The target is a bacterial type-4 uracil-DNA glycosylase.

Target sequence: MSFDKTWANLSETVKECQKCSLCDTRNHTVFGEGDVNAKLFFVGEAPGKDEDLSGKPFVGRAGKLLTKMIIAMGLQREDVFIANILKCRPPDNRNPSSEEIEKCVPYLKRQISIIQPKILCTLGSFATKTLLEEETPISKLRGKVYSYEGVSLVPTFHPAYLLRNASMKAKAWQDLQLVMKLLDTR

Starting nanobody, numbered sequentially along the chain: QVQLQESGGGSVQAGGSLTLSCAASGYTISNPIFGWFRQAPGKENEGVAAISSLIGRTTYADSVKGRFTISRDNAKDTVYLRMNSLKPEDTAIYYCASIRVDFLTDEIFIYWGQGTQVTVSS

Predicted structure:
């Protein structure tokens, strides 16, 4: 199956997914968005209210900050790929359950295997812990380079956390500089 | 400390060409944008061209579009401005700049080079 048909098939599968109870409360699934050939792939936790209504990732207040972070790196949103661990919004933006993650994360892992990015940048504890299978807090994991199935992974704070904790922006910027350095290697 | 060093300036007749170089030393690839700016006598500083260091996306001022080309050599940490079809109006001191934007405050941080004179005679 060609790349375009494989990607389209995955997108359609996610659009109609009923594997967990979140299908009963979502308005739209949020597959992800960006360059299917991207070298840089941002991974967040789950859709919020605005994402659920639009079907697009990171479009609310936290999403607008992510866009500014991308622009600060000298990139545009269309240069990267953006997705979440979950494709469906948990009610009232509660944290994802272990069952929801287990049922949904295979879609993200498939997206990573198809895109084959050079760098994964995980945004916050849930994305980082899920992909690294690691319980260590984001504050101790950030600032370093890890590996997910041969892909370099750089964890940083979630933009929603940065909106509430502006003092942490310098550390987040250091993490993005690390990503930029890794992207620039030959 | 970041240092930006321009070279390649000089005098040329209208219609001629020059290529400016900007070498970065003591510098990490942590600033994502390089640009060329110019200041003509008695005029305000003007952005000329910019390039994203990571993906090579370029932008140009309308006054130079189609005549000037910005490029970079990642292996040498060098940015170039190739200037063709030069006009007397292009006479200015040209500055290389390394640019970063604070993503929370939108504050712009610019590291400037020393400048190189370009003079275009009619």
């Amino acid at each position: 199956m060609s790349f375009d048909k494989t990607w389209a098939n995955l997108s359609e599968t996610v659009k109609e997914c009923q594997k967990c109870s979140l299908c009963d409360t979502r308005n739209h699934t949020v597959f992800g968005e960006g360059d299917v050939n991207a070298k840089l792939f941002f991974v967040g936790e789950a859709p919020g209210k605005d994402e659920d209504l639009s079907g697009k990732p990171f479009v609310g207040r936290a999403g607008k900050l992510l866009t500014k972070m991308i622009i600060a790196m000298g990139l545009q949103r269309e240069d990267v790929f953006i997705a979440n661990i979950l494709k469906c919004r948990p009610p009232d933006n509660r944290n994802p359950s272990s069952e929801e993650i287990e049922k949904c994360v295979p879609y993200l892992k498939r997206q990573i295997s198809i895109i084959q990015p050079k760098i994964l940048c995980t945004l916050g504890s849930f994305a980082t812990k899920t992909l690294l299978e690691e319980e260590t807090p984001i504050s101790k994991l950030r600032g370093k380079v890890y590996s997910y199935e041969g892909v370099s992974l750089v964890p940083t704070f979630h933009p929603a956390y940065l909106l509430r904790n502006a003092s942490m922006k310098a550390k987040a910027w250091q993490d993005l500089q690390l990503v930029m350095k890794l992207l620039d290697t030959r | 400390q970041v240092q930006l060093q321009e070279s390649g300036g000089g005098s040329v007749q209208a219609g001629g060409s020059l290529t400016l170089s900007c070498a970065a030393s003591g510098y990490t690839i942590s600033n994502p944008i390089f640009g060329w700016f110019r200041q003509a006598p008695g005029k305000e500083n003007e952005g000329v061209a910019a390039i994203s260091s990571l993906i090579g996306r370029t932008t140009y001022a309308d006054s130079v579009k189609g005549r000037f080309t910005i490029s970079r050599d990642n292996a040498k940490d060098t940015v170039y401005l190739r200037m063709n079809s030069l006009k007397p109006e292009d006479t200015a001191i040209y500055y290389c700049a390394s640019i970063r934007v604070d993503f929370l405050t939108d504050e712009i941080f610019i590291y400037w080079g020393q400048g190189t004179q370009v003079t275009v005679s009619s």

All structures here are computed, and every statement about binding rests on a prediction rather than a measurement.

## Mutant 1

Problem: Ser30 in the binder's CDR1 rests against target Gln177. Would one anticipate weaker predicted binding from Ser30 to Tyr?

Solution: No, far better binding is predicted, and this becomes the best design so far. Tyr30 still meets Gln177, and binder Leu104 gains target Ala170. The larger ring probably covers more of the target's helix.

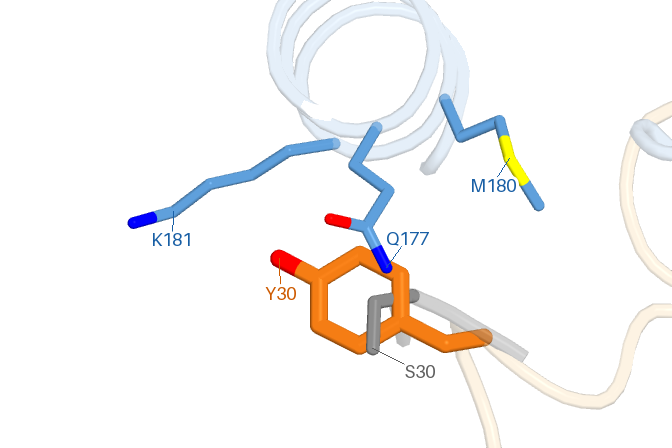
Ser30 to Tyr near target Gln177, Met180 and Lys181, with the old side chain gray, the new orange and the target blue. Here and below, any dashes link polar atoms that lie close in one sampled model; a bond that most other predictions lack is treated as absent in the text.

## Mutant 2

Problem: Binder Ile55 touches target Leu75 and Asp79, Val101 touches target Ile71, and Phe103 lies against target Leu65, Met69, Lys169 and Trp173. Are Ile55 to Leu, Val101 to Thr and Phe103 to Leu together bad news?

Solution: Yes, very bad news for predicted binding. Leu55 keeps the same partners, Thr101 moves to target Ala72, and Leu103 retains only Met69 and Trp173. An underfilled hydrophobic patch is a plausible cause, though no replacement is isolated.

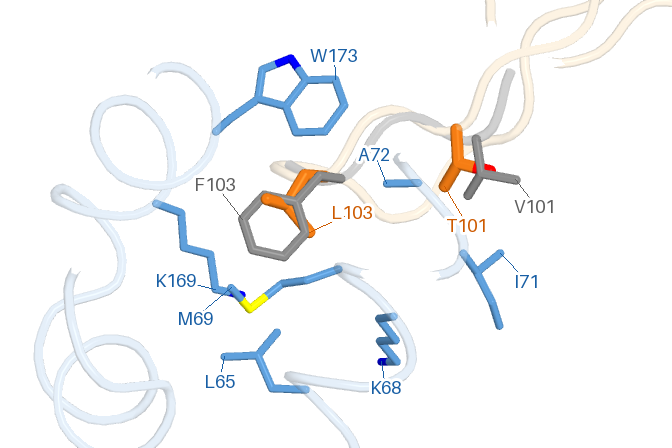
Phe103 to Leu and Val101 to Thr near target Leu65, Met69, Ile71 and Trp173.

## Mutant 3

Problem: Binder Tyr30 meets target Gln177, Arg57 forms a salt bridge with target Asp79, and Phe103 occupies its hydrophobic patch. Are Tyr30 to Pro, Arg57 to Leu and Phe103 to Lys predicted to hold the target more firmly?

Solution: No, far less firmly in the prediction, which finds no reliable arrangement. Losing the rings and the charge pair could each contribute.

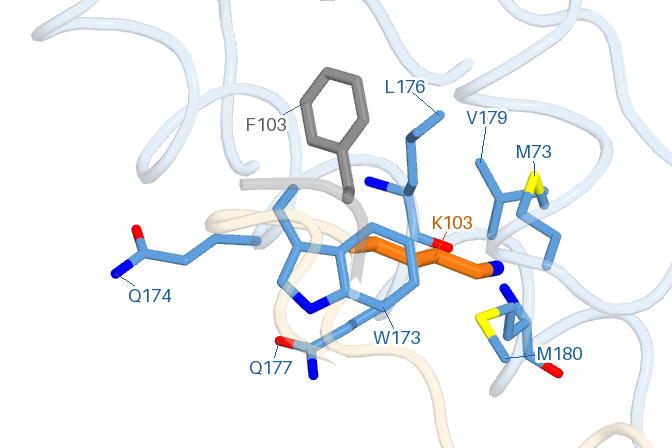
Phe103 to Lys, laid onto the earlier pose, near target Met73, Trp173 and Leu176.

## Mutant 4

Problem: Binder Pro32 touches target Met73, Gly74 and Met180. In CDR2, Leu54 touches target Met180 and Leu183, and Ile55 target Leu75 and Asp79. Should Pro32 to Arg, Leu54 to Ile and Ile55 to Gly weaken predicted binding?

Solution: No, better binding is expected, and this is now the best design so far. Arg32 and Gly55 only graze the target, while Ile54 meets Leu183 and Asp184. The binder shifts: its Tyr30 trades target Gln177 for a hydrogen bond to Asp184, and its Ile33 gains target Ile71 and Leu75. Removing bulk at 55 may permit this reseating.

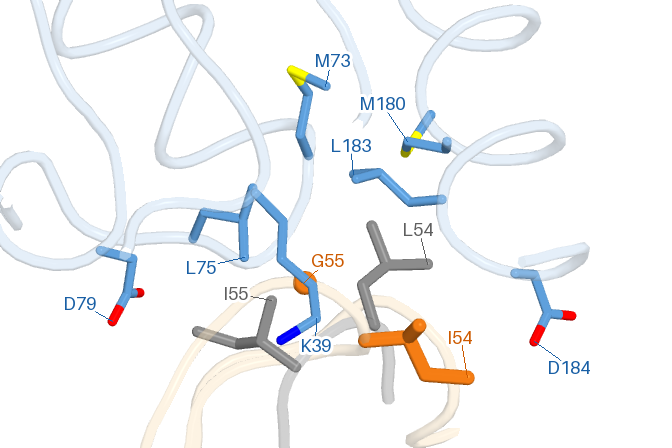
Leu54 to Ile and Ile55 to Gly near target Leu75, Asp79, Leu183 and Asp184.

## Mutant 5

Problem: Phe109 in the binder's CDR3 has no lasting target contact. Is Phe109 to His bad news?

Solution: Yes, predicted binding falls sharply. His109 also stays clear of the target, yet binder Tyr30 loses its hydrogen bond and Ile33 its new contacts. Phe109 may support the loops from within.

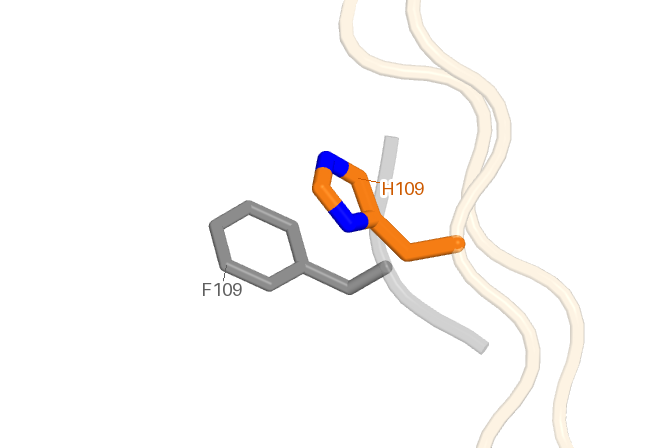
Phe109 to His, with the old binder laid onto the new pose and no target residue close enough to draw.

## Mutant 6

Problem: Binder Arg57 forms salt bridges with target Asp35 and Asp79 and touches Glu78, while binder Leu104 touches target Lys169 and Ala170. Do Arg57 to Asp and Leu104 to Tyr give a firmer computed hold?

Solution: No, the computed hold is far weaker, with no dependable pose. Aspartate is probably repelled by this acidic patch, although Tyr104 may share the blame.

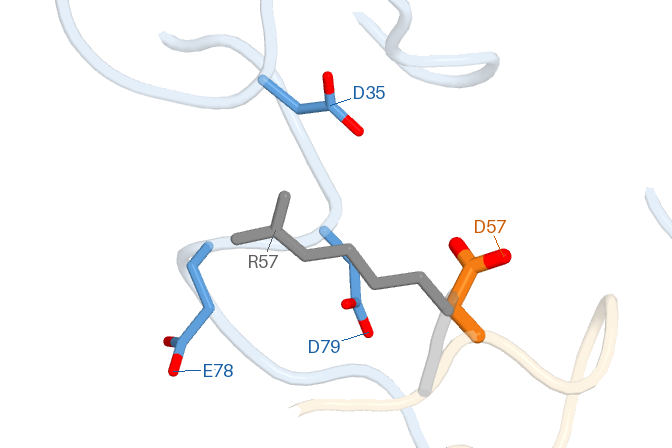
Arg57 to Asp near target Asp35, Glu78 and Asp79.

## Mutant 7

Problem: Ile99 in the binder's CDR3 packs against target Ile71. Would one anticipate weaker predicted binding from Ile99 to Lys?

Solution: Yes, much weaker binding is predicted. Lys99 makes no stable contact, the binder moves, and its Ile33 also loses Ile71. A charged side chain seems ill suited to this nonpolar spot.

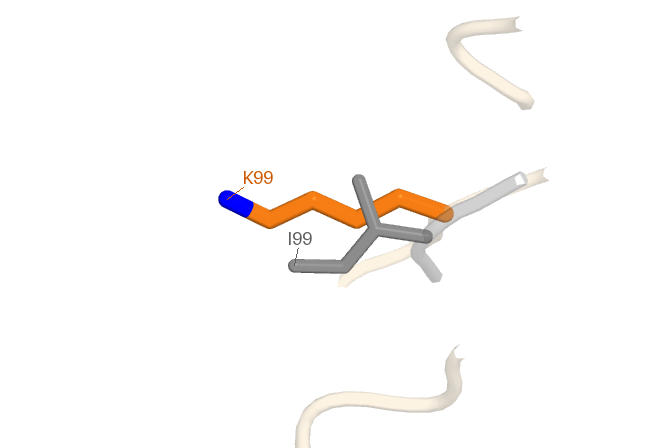
Ile99 to Lys, with the old binder laid onto the new pose and no target residue close enough to draw.

## Mutant 8

Problem: Binder Ile33 covers target Ile71, Gly74, Leu75 and Gln76, and binder Ser53 hydrogen-bonds to the backbone of target Met73 and Gly74. Are Ile33 to Ser and Ser53 to Tyr bad news?

Solution: Yes, predicted binding is far worse, and no credible pose emerges. Ser33 likely covers too little, while Tyr53 may be too large to sit against the target's backbone.

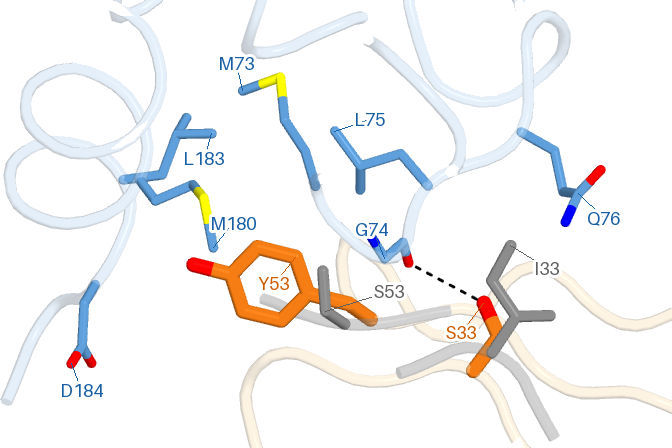
Ser53 to Tyr and Ile33 to Ser near target Met73, Gly74, Leu75 and Gln76.

## Mutant 9

Problem: Binder Ile33 sits on target Ile71 and the Gly74 to Gln76 loop. Is the mutant with Ile33 to Tyr alone predicted to bind more firmly?

Solution: No, far less firmly in the model. Tyr33 merely brushes Gly74 and Gln76, and hydrogen bonds to target Asp79 and Asp184 disappear. With these neighbors, the ring apparently fits less well than compact isoleucine.

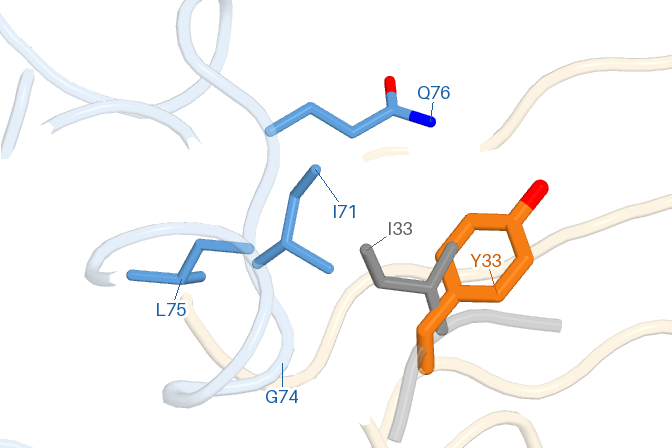
Ile33 to Tyr near target Ile71, Gly74, Leu75 and Gln76.

## Mutant 10

Problem: Binder Gly56 grazes target Leu75 and Asp79, and binder Asp106 forms salt bridges with target Lys68 and Lys169. Should Gly56 to Leu and Asp106 to Lys weaken modelled binding?

Solution: Yes, a large loss is expected. The pose changes, Leu56 meets target Lys39, and Lys106 lies near Lys68. Turning attraction into repulsion probably hurts, though the added bulk at 56 may too.

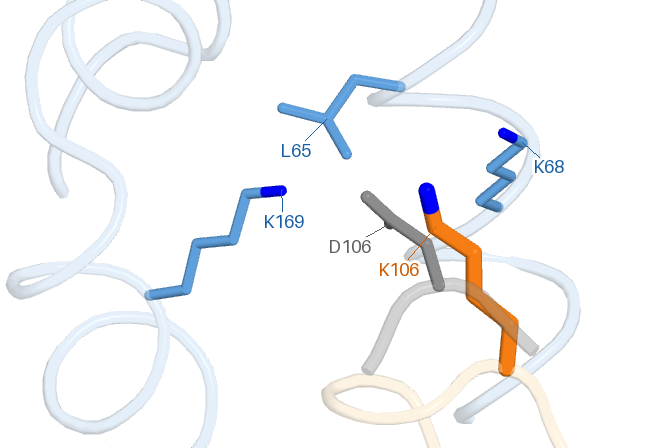
Asp106 to Lys near target Leu65, Lys68 and Lys169.

## Mutant 11

Problem: Binder Phe34 has no consistent target contact, and Gly55 skims target Lys39, Leu75, Asp79 and Leu183. Are Phe34 to Met and Gly55 to Ile bad news?

Solution: Yes, predicted binding is worse. Met34 stays off the target. Ile55 regains Leu75 and Asp79, but binder Ser53 loses its hydrogen bonds to target Met73 and Gly74. Bulk at 55 may displace CDR2, though Met34 could also matter.

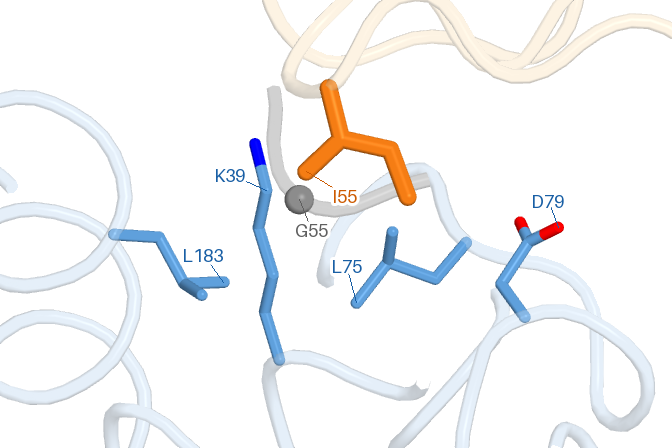
Gly55 to Ile near target Lys39, Leu75, Asp79 and Leu183.

## Mutant 12

Problem: Binder Asn31 lightly touches target Ala72, Met73, Gly74 and Met180, Ile33 covers the target's Gly74 loop, and Arg57 pairs with target Asp35 and Asp79. Do Asn31 to Met, Ile33 to Tyr and Arg57 to Tyr tighten the computed hold?

Solution: No, the predicted hold is weaker. Met31 reaches target Trp173, Gln177 and Met180, and here Tyr33 does fit, hydrogen-bonding to target Leu75 and Gln76. However, Tyr57 cannot form salt bridges, and binder Tyr30 loses target Asp184. These losses may outweigh the gains.

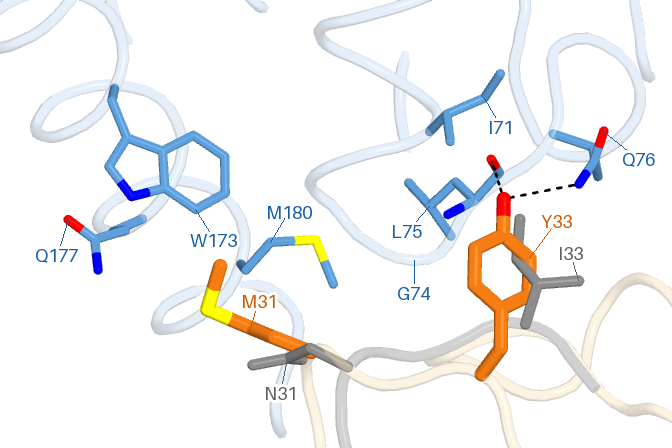
Ile33 to Tyr and Asn31 to Met near target Leu75, Gln76, Trp173 and Met180.

## Mutant 13

Problem: Binder Leu104 touches target Lys169 and Ala170, while Thr105 makes no regular contact. Would one anticipate weaker predicted binding from Leu104 to Ile and Thr105 to Lys?

Solution: No, better binding is predicted, making this the best design so far. Ile104 adds target Trp173, and binder Phe103 gains target Lys68, Ala72 and Leu176. Lys105 stays off the target. CDR3 seems to seat more snugly, but either replacement could be responsible.

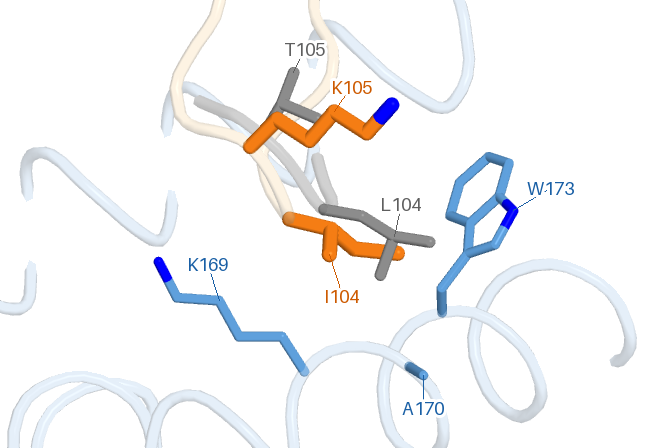
Leu104 to Ile and Thr105 to Lys near target Lys169, Ala170 and Trp173.

## Mutant 14

Problem: Binder Tyr30 hydrogen-bonds to target Asp184, and Ser52 touches target Leu75 and hydrogen-bonds to Asp79. Are Tyr30 to Pro and Ser52 to Ala bad news?

Solution: Yes, predicted binding drops steeply. Pro30 loses contact, and Ala52 only skims the target. Neither has a hydroxyl to offer the aspartates, which likely explains the drop.

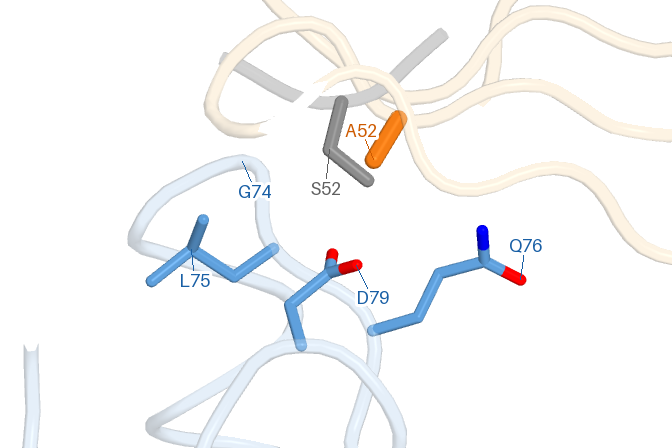
Ser52 to Ala near target Gly74, Leu75, Gln76 and Asp79.

## Mutant 15

Problem: Binder Ile33 rests on target Gly74, Leu75 and Gln76, and Ile54 on target Leu183 and Asp184. Is the mutant with Ile33 to Ser and Ile54 to Leu expected to bind more firmly?

Solution: No, far less firmly by prediction. Ser33 just reaches Gly74, and Leu54 keeps only Leu183. Thinner packing on both sides probably loosens the interface.

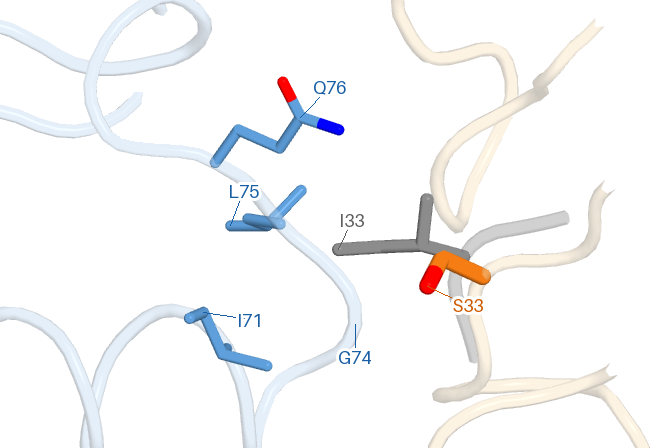
Ile33 to Ser near target Ile71, Gly74, Leu75 and Gln76.

## Mutant 16

Problem: Binder Asn31 makes a backbone hydrogen bond with target Gly74 and touches target Met180. Should Asn31 to Thr weaken predicted binding?

Solution: Yes, much weaker binding is predicted. Thr31 loses both interactions, and binder Ile54, Arg57 and Ile99 also give up contacts. Threonine's branching near the backbone may distort CDR1.

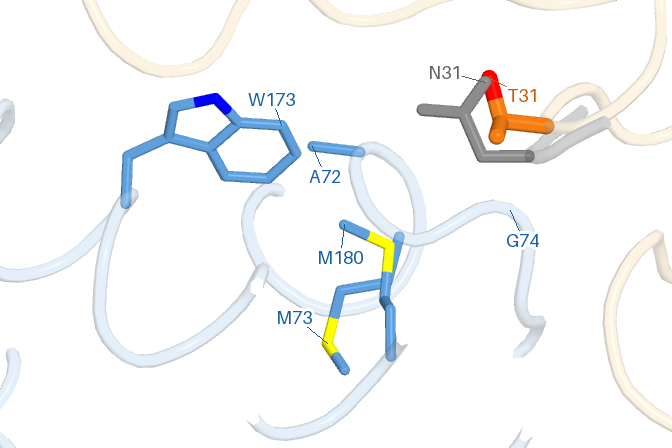
Asn31 to Thr near target Ala72, Met73, Gly74 and Met180.

## The resulting design

Mutant 13 is the best overall, predicted to bind far better than the start. It carries Ser30 to Tyr, Pro32 to Arg, Leu54 to Ile, Ile55 to Gly, Leu104 to Ile and Thr105 to Lys.

Final sequence: QVQLQESGGGSVQAGGSLTLSCAASGYTIYNRIFGWFRQAPGKENEGVAAISSIGGRTTYADSVKGRFTISRDNAKDTVYLRMNSLKPEDTAIYYCASIRVDFIKDEIFIYWGQGTQVTVSS

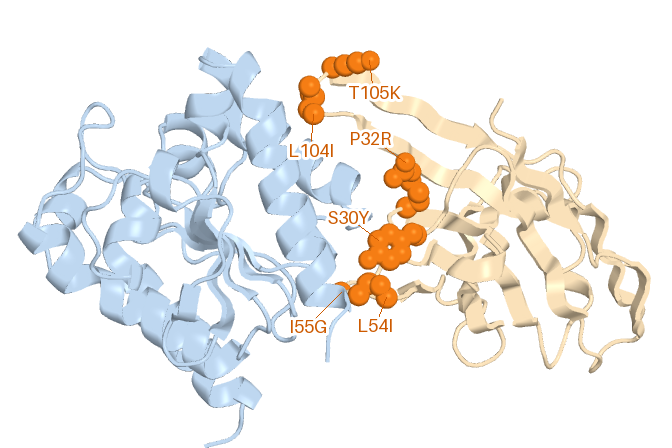
The final complex, with the target pale blue, the binder pale orange and side chains that differ from the start as orange spheres.

The predictions favor hydrophobic CDR3 side chains against the target's helices: Phe103 among target Leu65, Met69, Trp173 and Leu176, Ile104 beside it, and Ile99 and Val101 on target Ile71. The target's Gly74 loop suits binder Asn31, compact Ile33 and small Ser53. In CDR2, Ile54 against target Leu183 goes well with glycine at 55.

Around this core, the models favor hydroxyls and complementary charges: binder Tyr30 for target Asp184, Ser52 and Arg57 for target Asp79, and Asp106 for target Lys68. Although many replacements are tested only in combination, the predictions argue against reversing those charges, putting lysine at hydrophobic contacts, crowding CDR2, shrinking Ile33 or Phe103, and treating Phe109 as dispensable because it lies off the interface.